The target is the HPr-rel-A system PqqD family peptide chaperone from Sphingomonadales.

Target sequence: MNGQSDRVAAAGEPVWHGPGAGRLRLEPLDTLTIAYDRTSGQTHLLAPPLPELLDLLAAGPATGAALVARMAEQFDLGDQDVPSLVAERLAELTAMGLVERR

Starting minibinder: PSLKERIKLLENLPSRNEEAAKEFVEKIKELDNFDEEARKSLIKSPKNSIEVAKGKMPKAERFLKRVLKQLKKL

In silico complex, binder last:
């Protein structure tokens, strides 16, 4: 184990956090998903892959790079630009109040 | 269907088909948790998937707008 400086650690990639367990109820419906947010009382209509990202974050906080890797591992995304897809979808979830960067 | 297939379906939704939107709303009405407050909240939300589809997925944007129009009629 290397010794560590007790100075501020080097800047890391932001870590994304999803809603806590039990906060959202997700109801798949054809190509879309209805999300009921028990905390805000709001209801959202989610397009793929928003539910999939929320499921990945339910397993724990993750960096954008980790989400990209997990999305590519778990799902057939064809020719999608997965890093761009994840970044844009995280921005959508942030706007809905469903995820946050820490 | 796979995530790729679901994304393709959304990108290629029949934007001109009012019947597809009506059918989707009928399925929403069958959900146990979809009550009047959920309907109002979904119609009011300015930050649902329509914002993201704007300009990037015009067929999906039009379909979602038709769904919201049908929800307003309930």
């Amino acid at each position: 184990m290397n010794g560590q400086s007790d100075r501020v650690a080097a800047a890391g990639e932001p870590v994304w956090h999803g809603p806590g367990a039990g906060r959202l109820r997700l109801e798949p419906l054809d190509t879309l998903t209805i999300a009921y947010d028990r905390t805000s009382g709001q209801t959202h209509l989610l397009a793929p892959p928003l539910p999939e990202l929320l499921d990945l974050l339910a397993a724990g906080p993750a960096t954008g790079a980790a989400l990209v890797a997990r999305m590519a591992e778990q799902f057939d995304l064809g020719d999608q630009d997965v890093p761009s897809l994840v970044a844009e979808r995280l921005a959508e979830l942030t706007a809905m109040g469903l995820v946050e960067r820490r | 269907p796979s995530l790729k297939e679901r994304i393709k379906l959304l990108e290629n939704l029949p934007s001109r088909n009012e019947e597809a939107a009506k059918e989707f709303v009928e399925k929403i009405k069958e959900l146990d948790n979809f009550d009047e407050e959920a309907r109002k909240s979904l119609i009011k939300s300015p930050k649902n998937s329509i914002e993201v589809a704007k300009g990037k997925m015009p067929k999906a944007e039009r379909f979602l707008k038709r769904v919201l129009k049908q929800l307003k009629k309930l």

All structures and effects on binding were computed by a structure prediction model, not measured.

## Variant 1: R6L

Arg6, in the binder's first helix, lay against target Pro48 and formed a salt bridge with Glu52. With leucine there, predicted binding was much weaker. The binder could not be placed reliably, plausibly because leucine cannot replace the charge pairing.

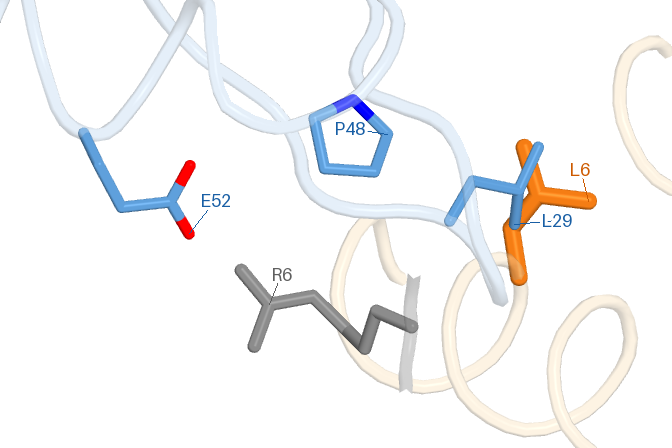
R6L overlaid on the parent's pose near target Leu29, Pro48 and Glu52, with the old side chain gray, the new one orange and target residues blue. Here and below, any dashes link polar atoms that lie close in one sampled model; the text follows the consensus of the predictions, so the two can differ.

## Variant 2: R6G+F24M

This pair replaced binder Arg6, the partner of target Glu52, and Phe24 in helix 2, which touched target Leu29, Asp30, Leu32 and Leu45. Predicted binding weakened sharply, and no dependable pose emerged. Losing the salt bridge or the aromatic packing could each have contributed.

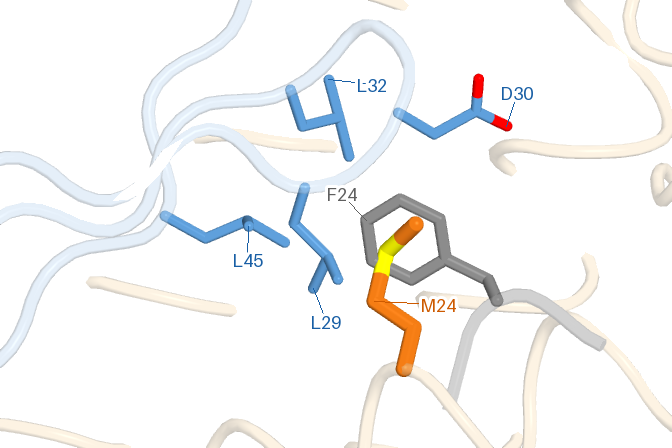
F24M beside target Leu29, Asp30, Leu32 and Leu45.

## Variant 3: N33F

Asn33, in the loop after binder helix 2, rested on target Arg25 and Tyr36. The mutation strengthened predicted binding, and this variant became the parent. Phe33 kept both contacts and added target Glu27 and Ile34, suggesting that a nonpolar ring covered this strand surface better than a small amide. Nearby, binder Leu31 gained packing and Asp32 formed a salt bridge with target Arg25.

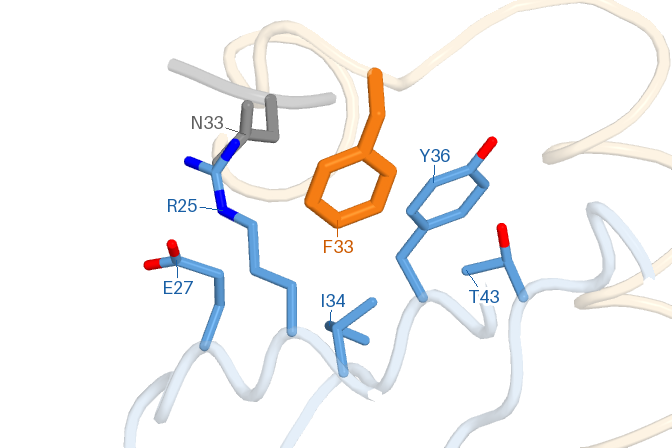
N33F among target Arg25, Glu27, Ile34, Tyr36 and Thr43.

## Variant 4: F33D

The parent's Phe33 covered target Arg25, Glu27, Ile34 and Tyr36. Aspartate gave weaker predicted binding. It formed a salt bridge with Arg25 but lost Glu27 and Ile34, so the charge pair apparently did not make up for the ring's packing.

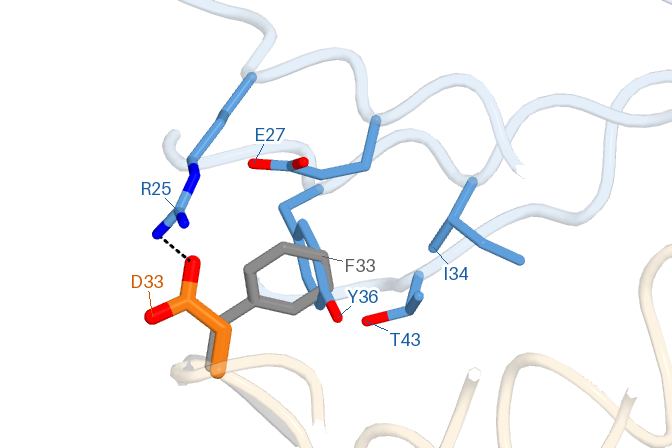
F33D among target Arg25, Glu27, Ile34, Tyr36 and Thr43.

## Variant 5: L9A

Leu9, in binder helix 1, leaned on target loop residue Thr31. Predicted binding was stronger with alanine, which was carried forward. Ala9 only grazed Thr31, while binder Leu10 gained target Thr31 and Ala47, and binder Ile7 reached target Pro49. The smaller side chain may have let its neighbors settle closer.

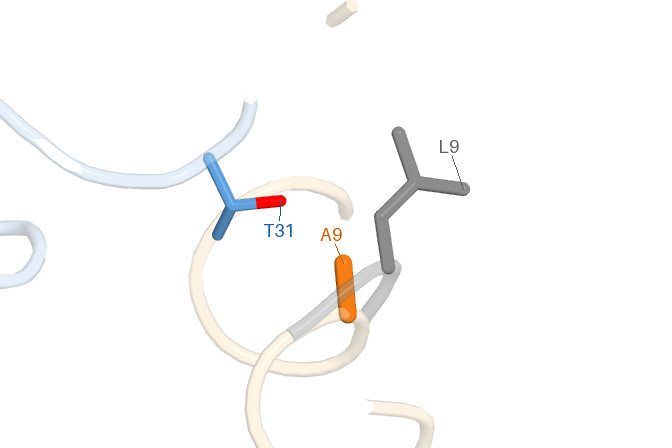
L9A next to target Thr31.

## Variant 6: R6I

Binder Arg6 still touched target Pro48 and paired with Glu52. Isoleucine made predicted binding far weaker. It kept Pro48, but the salt bridge disappeared and binder Ile7 lost target Pro48 and Pro49. As with leucine, a hydrophobic side chain seemed a poor substitute for arginine's reach and charge.

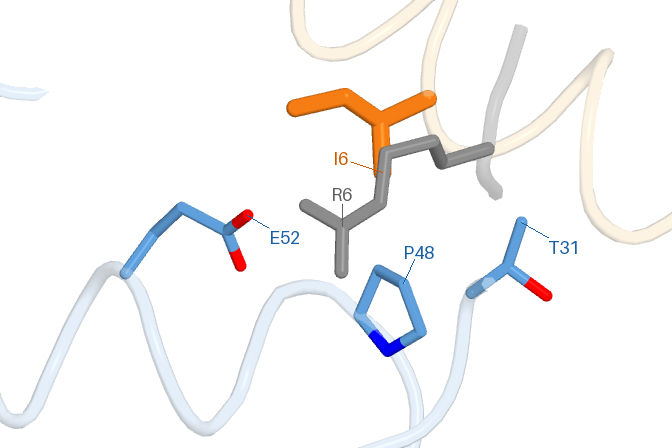
R6I near target Thr31, Pro48 and Glu52.

## Variant 7: K56A+F63L

Binder loop residue Lys56 formed a salt bridge with target Glu88, while Phe63 in binder helix 4 hardly reached target Leu32. Binding was predicted to be much weaker, and the binder's placement became uncertain. The missing charge may have mattered, but an effect of F63L on the fold could not be excluded.

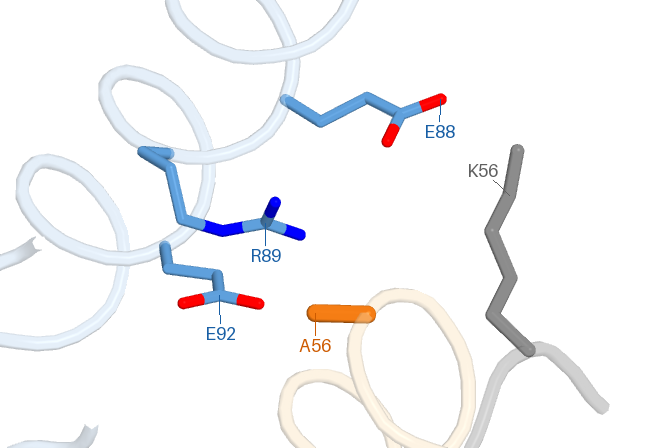
K56A overlaid on the parent's pose near target Glu88, Arg89 and Glu92.

## Variant 8: D32L+S45N

Binder loop residue Asp32 paired with target Arg25. Ser45, in binder helix 3, touched target His44 and hydrogen-bonded to the backbone of Leu45. Together the mutations greatly weakened predicted binding. The binder shifted, leaving Leu32 just brushing target Arg25 and Ile34, and Asn45 scarcely meeting target Gln42. Either lost polar interaction may have helped hold the parent in place.

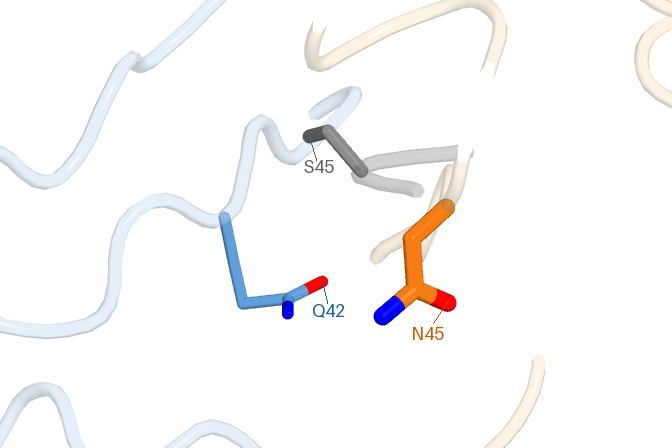
S45N near target Gln42, with the parent overlaid on the variant's pose.

## Variant 9: F33Y

This mutation added a hydroxyl to binder Phe33, which lay across target Arg25, Glu27, Ile34 and Tyr36. Predicted binding came out weaker. Tyr33 kept all but Glu27, and its polar tip may have been harder to accommodate in this patch.

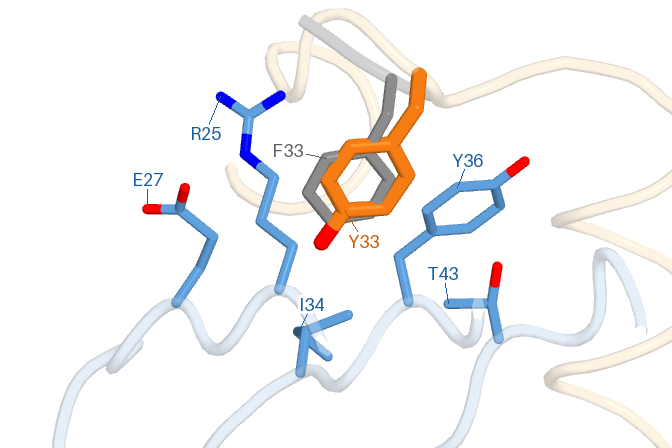
F33Y among target Arg25, Glu27, Ile34, Tyr36 and Thr43.

## Variant 10: F33L+V52E

Binder Phe33, on the same strand patch, was replaced along with Val52, which touched target Glu92 from helix 3. The result was far weaker predicted binding. Leu33 retained only target Glu27, and binder Glu52 lay against target Glu92 and Met96. Reduced packing and repulsion between the glutamates were both plausible causes.

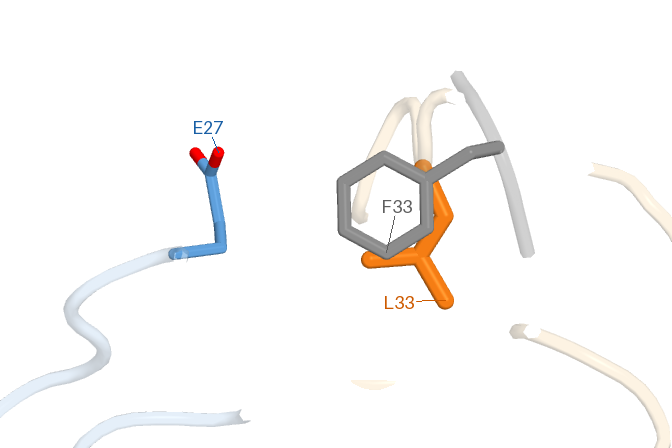
F33L near target Glu27, with the parent overlaid on the variant's pose.

## Variant 11: L10N+K27R

Leu10, in binder helix 1, contacted target Thr31, Ala47 and Pro48. Lys27, in binder helix 2, touched target Leu29 and paired with Asp30. Predicted binding became much weaker. Arg27 preserved the lysine's contacts, whereas Asn10 kept only Pro48. Lost nonpolar packing was the likelier cause, though neither mutation was tested alone.

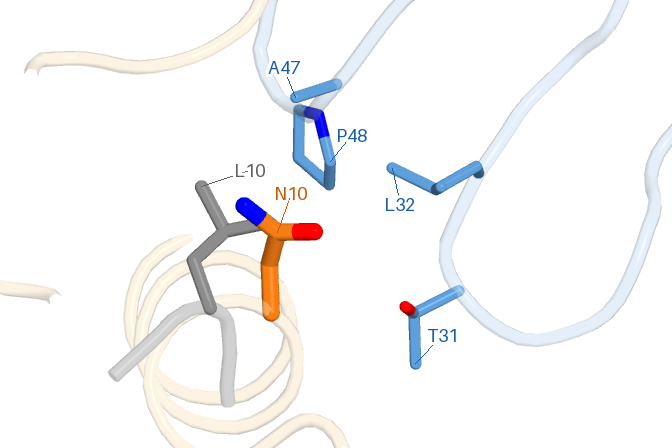
L10N beside target Thr31, Leu32, Ala47 and Pro48.

## Variant 12: L31Y+A60F

Binder loop residue Leu31 touched target Glu27 and Ile34, while Ala60 in binder helix 4 made no consistent contact. This pair gave stronger predicted binding and joined the parent. Tyr31 kept only Glu27, and Phe60 reached target Ala47. Binder Phe33 traded target Glu27 for Thr43, to which binder Leu42 gained a backbone hydrogen bond. The added packing and backbone pairing may have helped, but the credit could not be assigned to either mutation.

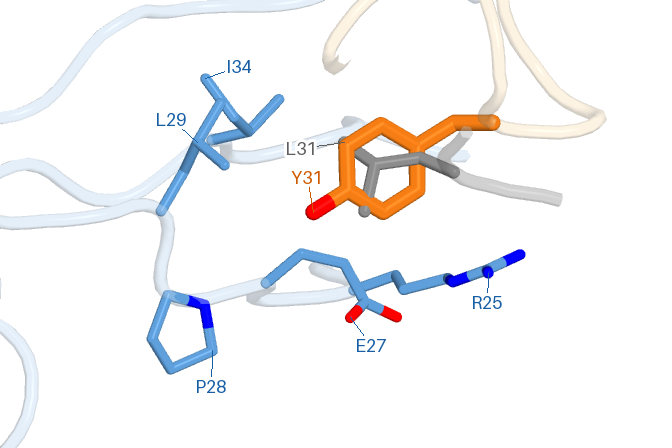
L31Y near target Arg25, Glu27, Pro28, Leu29 and Ile34.

## Variant 13: L42Y

Leu42, in binder helix 3, lay along target Thr43, His44 and Leu45, sharing a backbone hydrogen bond with Thr43. Tyrosine left predicted binding much weaker. No reliable pose remained to show why, though the larger ring may have crowded the strand.

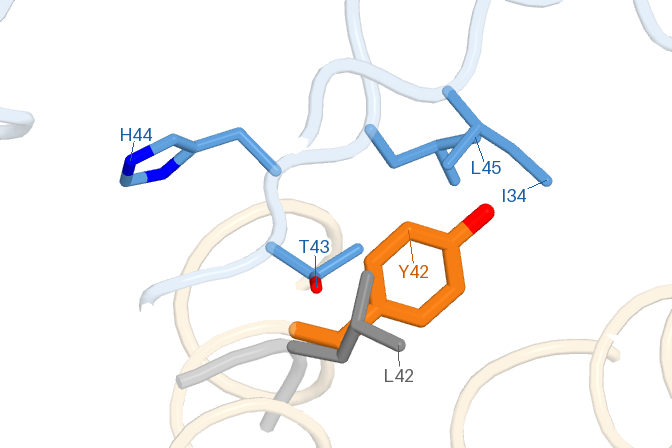
L42Y beside target Ile34, Thr43, His44 and Leu45.

## Variant 14: K56R

The binder's Lys56 formed a salt bridge with target Glu88. With arginine, predicted binding was essentially unchanged, and the parent kept lysine. Arg56 maintained the bridge but came close to the like-charged target Arg89, which may have offset any benefit.

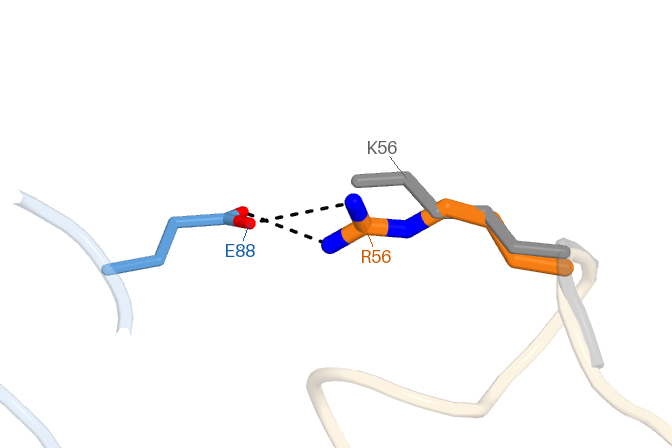
K56R next to target Glu88.

## Variant 15: A38Y

Ala38, in binder helix 3, made only glancing contact with target Gly41 and Thr43. Predicted binding was far weaker with tyrosine. The ring reached target Ile34, Tyr36 and Thr43, but binder Leu42 and Ser45 lost their hydrogen bonds to target Thr43 and His44, respectively. Its bulk probably disturbed the fit of helix 3 against the strand.

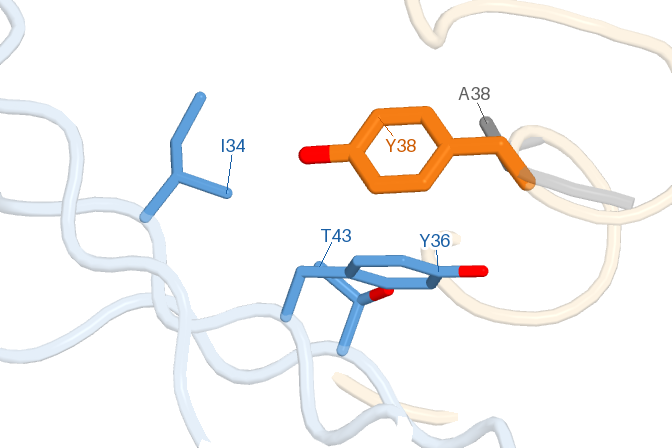
A38Y near target Ile34, Tyr36 and Thr43, with the parent overlaid on the variant's pose.

## Variant 16: F24K

Binder Phe24 sat among target Leu29, Leu32 and Leu45. Lysine weakened predicted binding severely. The complex could not be modelled with confidence, consistent with the cost of putting a charge into a cluster of leucines.

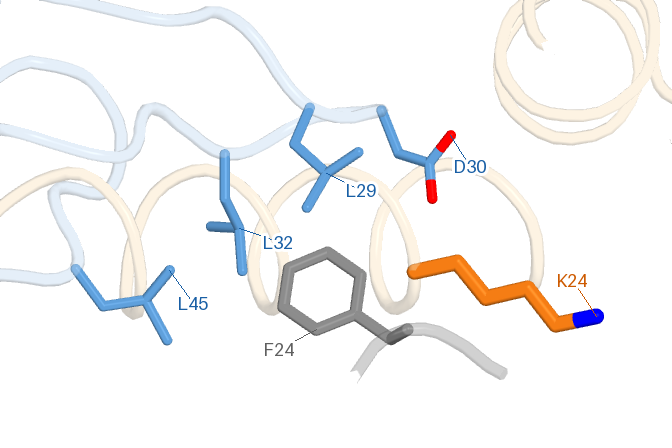
F24K overlaid on the parent's pose near target Leu29, Asp30, Leu32 and Leu45.

## The final design

Variant 12 was the best overall, carrying L9A+L31Y+N33F+A60F. Its interface was modelled with confidence, and its predicted binding was much stronger than that of the starting design.

Final sequence: PSLKERIKALENLPSRNEEAAKEFVEKIKEYDFFDEEARKSLIKSPKNSIEVAKGKMPKFERFLKRVLKQLKKL

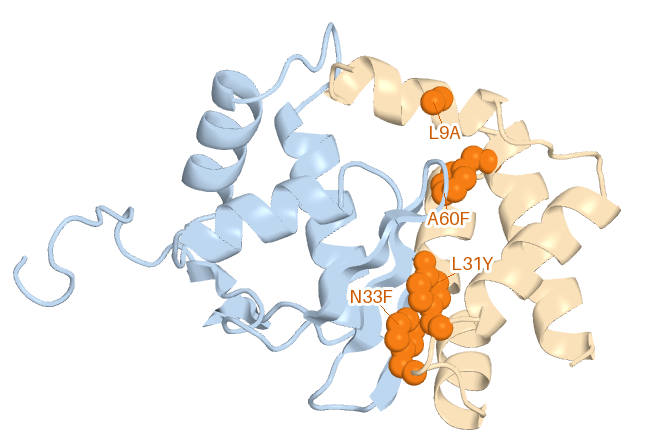
The final complex, with the target pale blue, the binder pale orange and side chains that differ from the start shown as orange spheres.

## What this target wants from a binder

The predictions favored nonpolar packing on the target's strands and adjoining loops: binder Phe24 against target Leu29, Leu32 and Leu45, binder Phe33 over target Arg25, Ile34 and Tyr36, and binder Leu42 along target Thr43 to Leu45. At position 33, phenylalanine outperformed asparagine, aspartate and tyrosine. Binder Tyr31 and Phe60 were favored as a pair. Binder Leu3, Ile7 and Leu10 covered the region around target Pro48 and Pro49, although only Leu10 was varied, and never alone.

Among charged contacts, the clearest preference was for binder Arg6 opposite target Glu52. Lysine and arginine served about equally at binder position 56, facing target Glu88. Support for the polar contacts of binder Asp32 and Ser45 came only from their joint replacement.

Small side chains also had a place, with alanine preferred over leucine at binder position 9 and over tyrosine at 38. The predictions argued against a hydrophobic replacement for Arg6, a charge in place of Phe24 or Phe33, and bulky rings at 38 or 42, where helix 3 met the target's strand.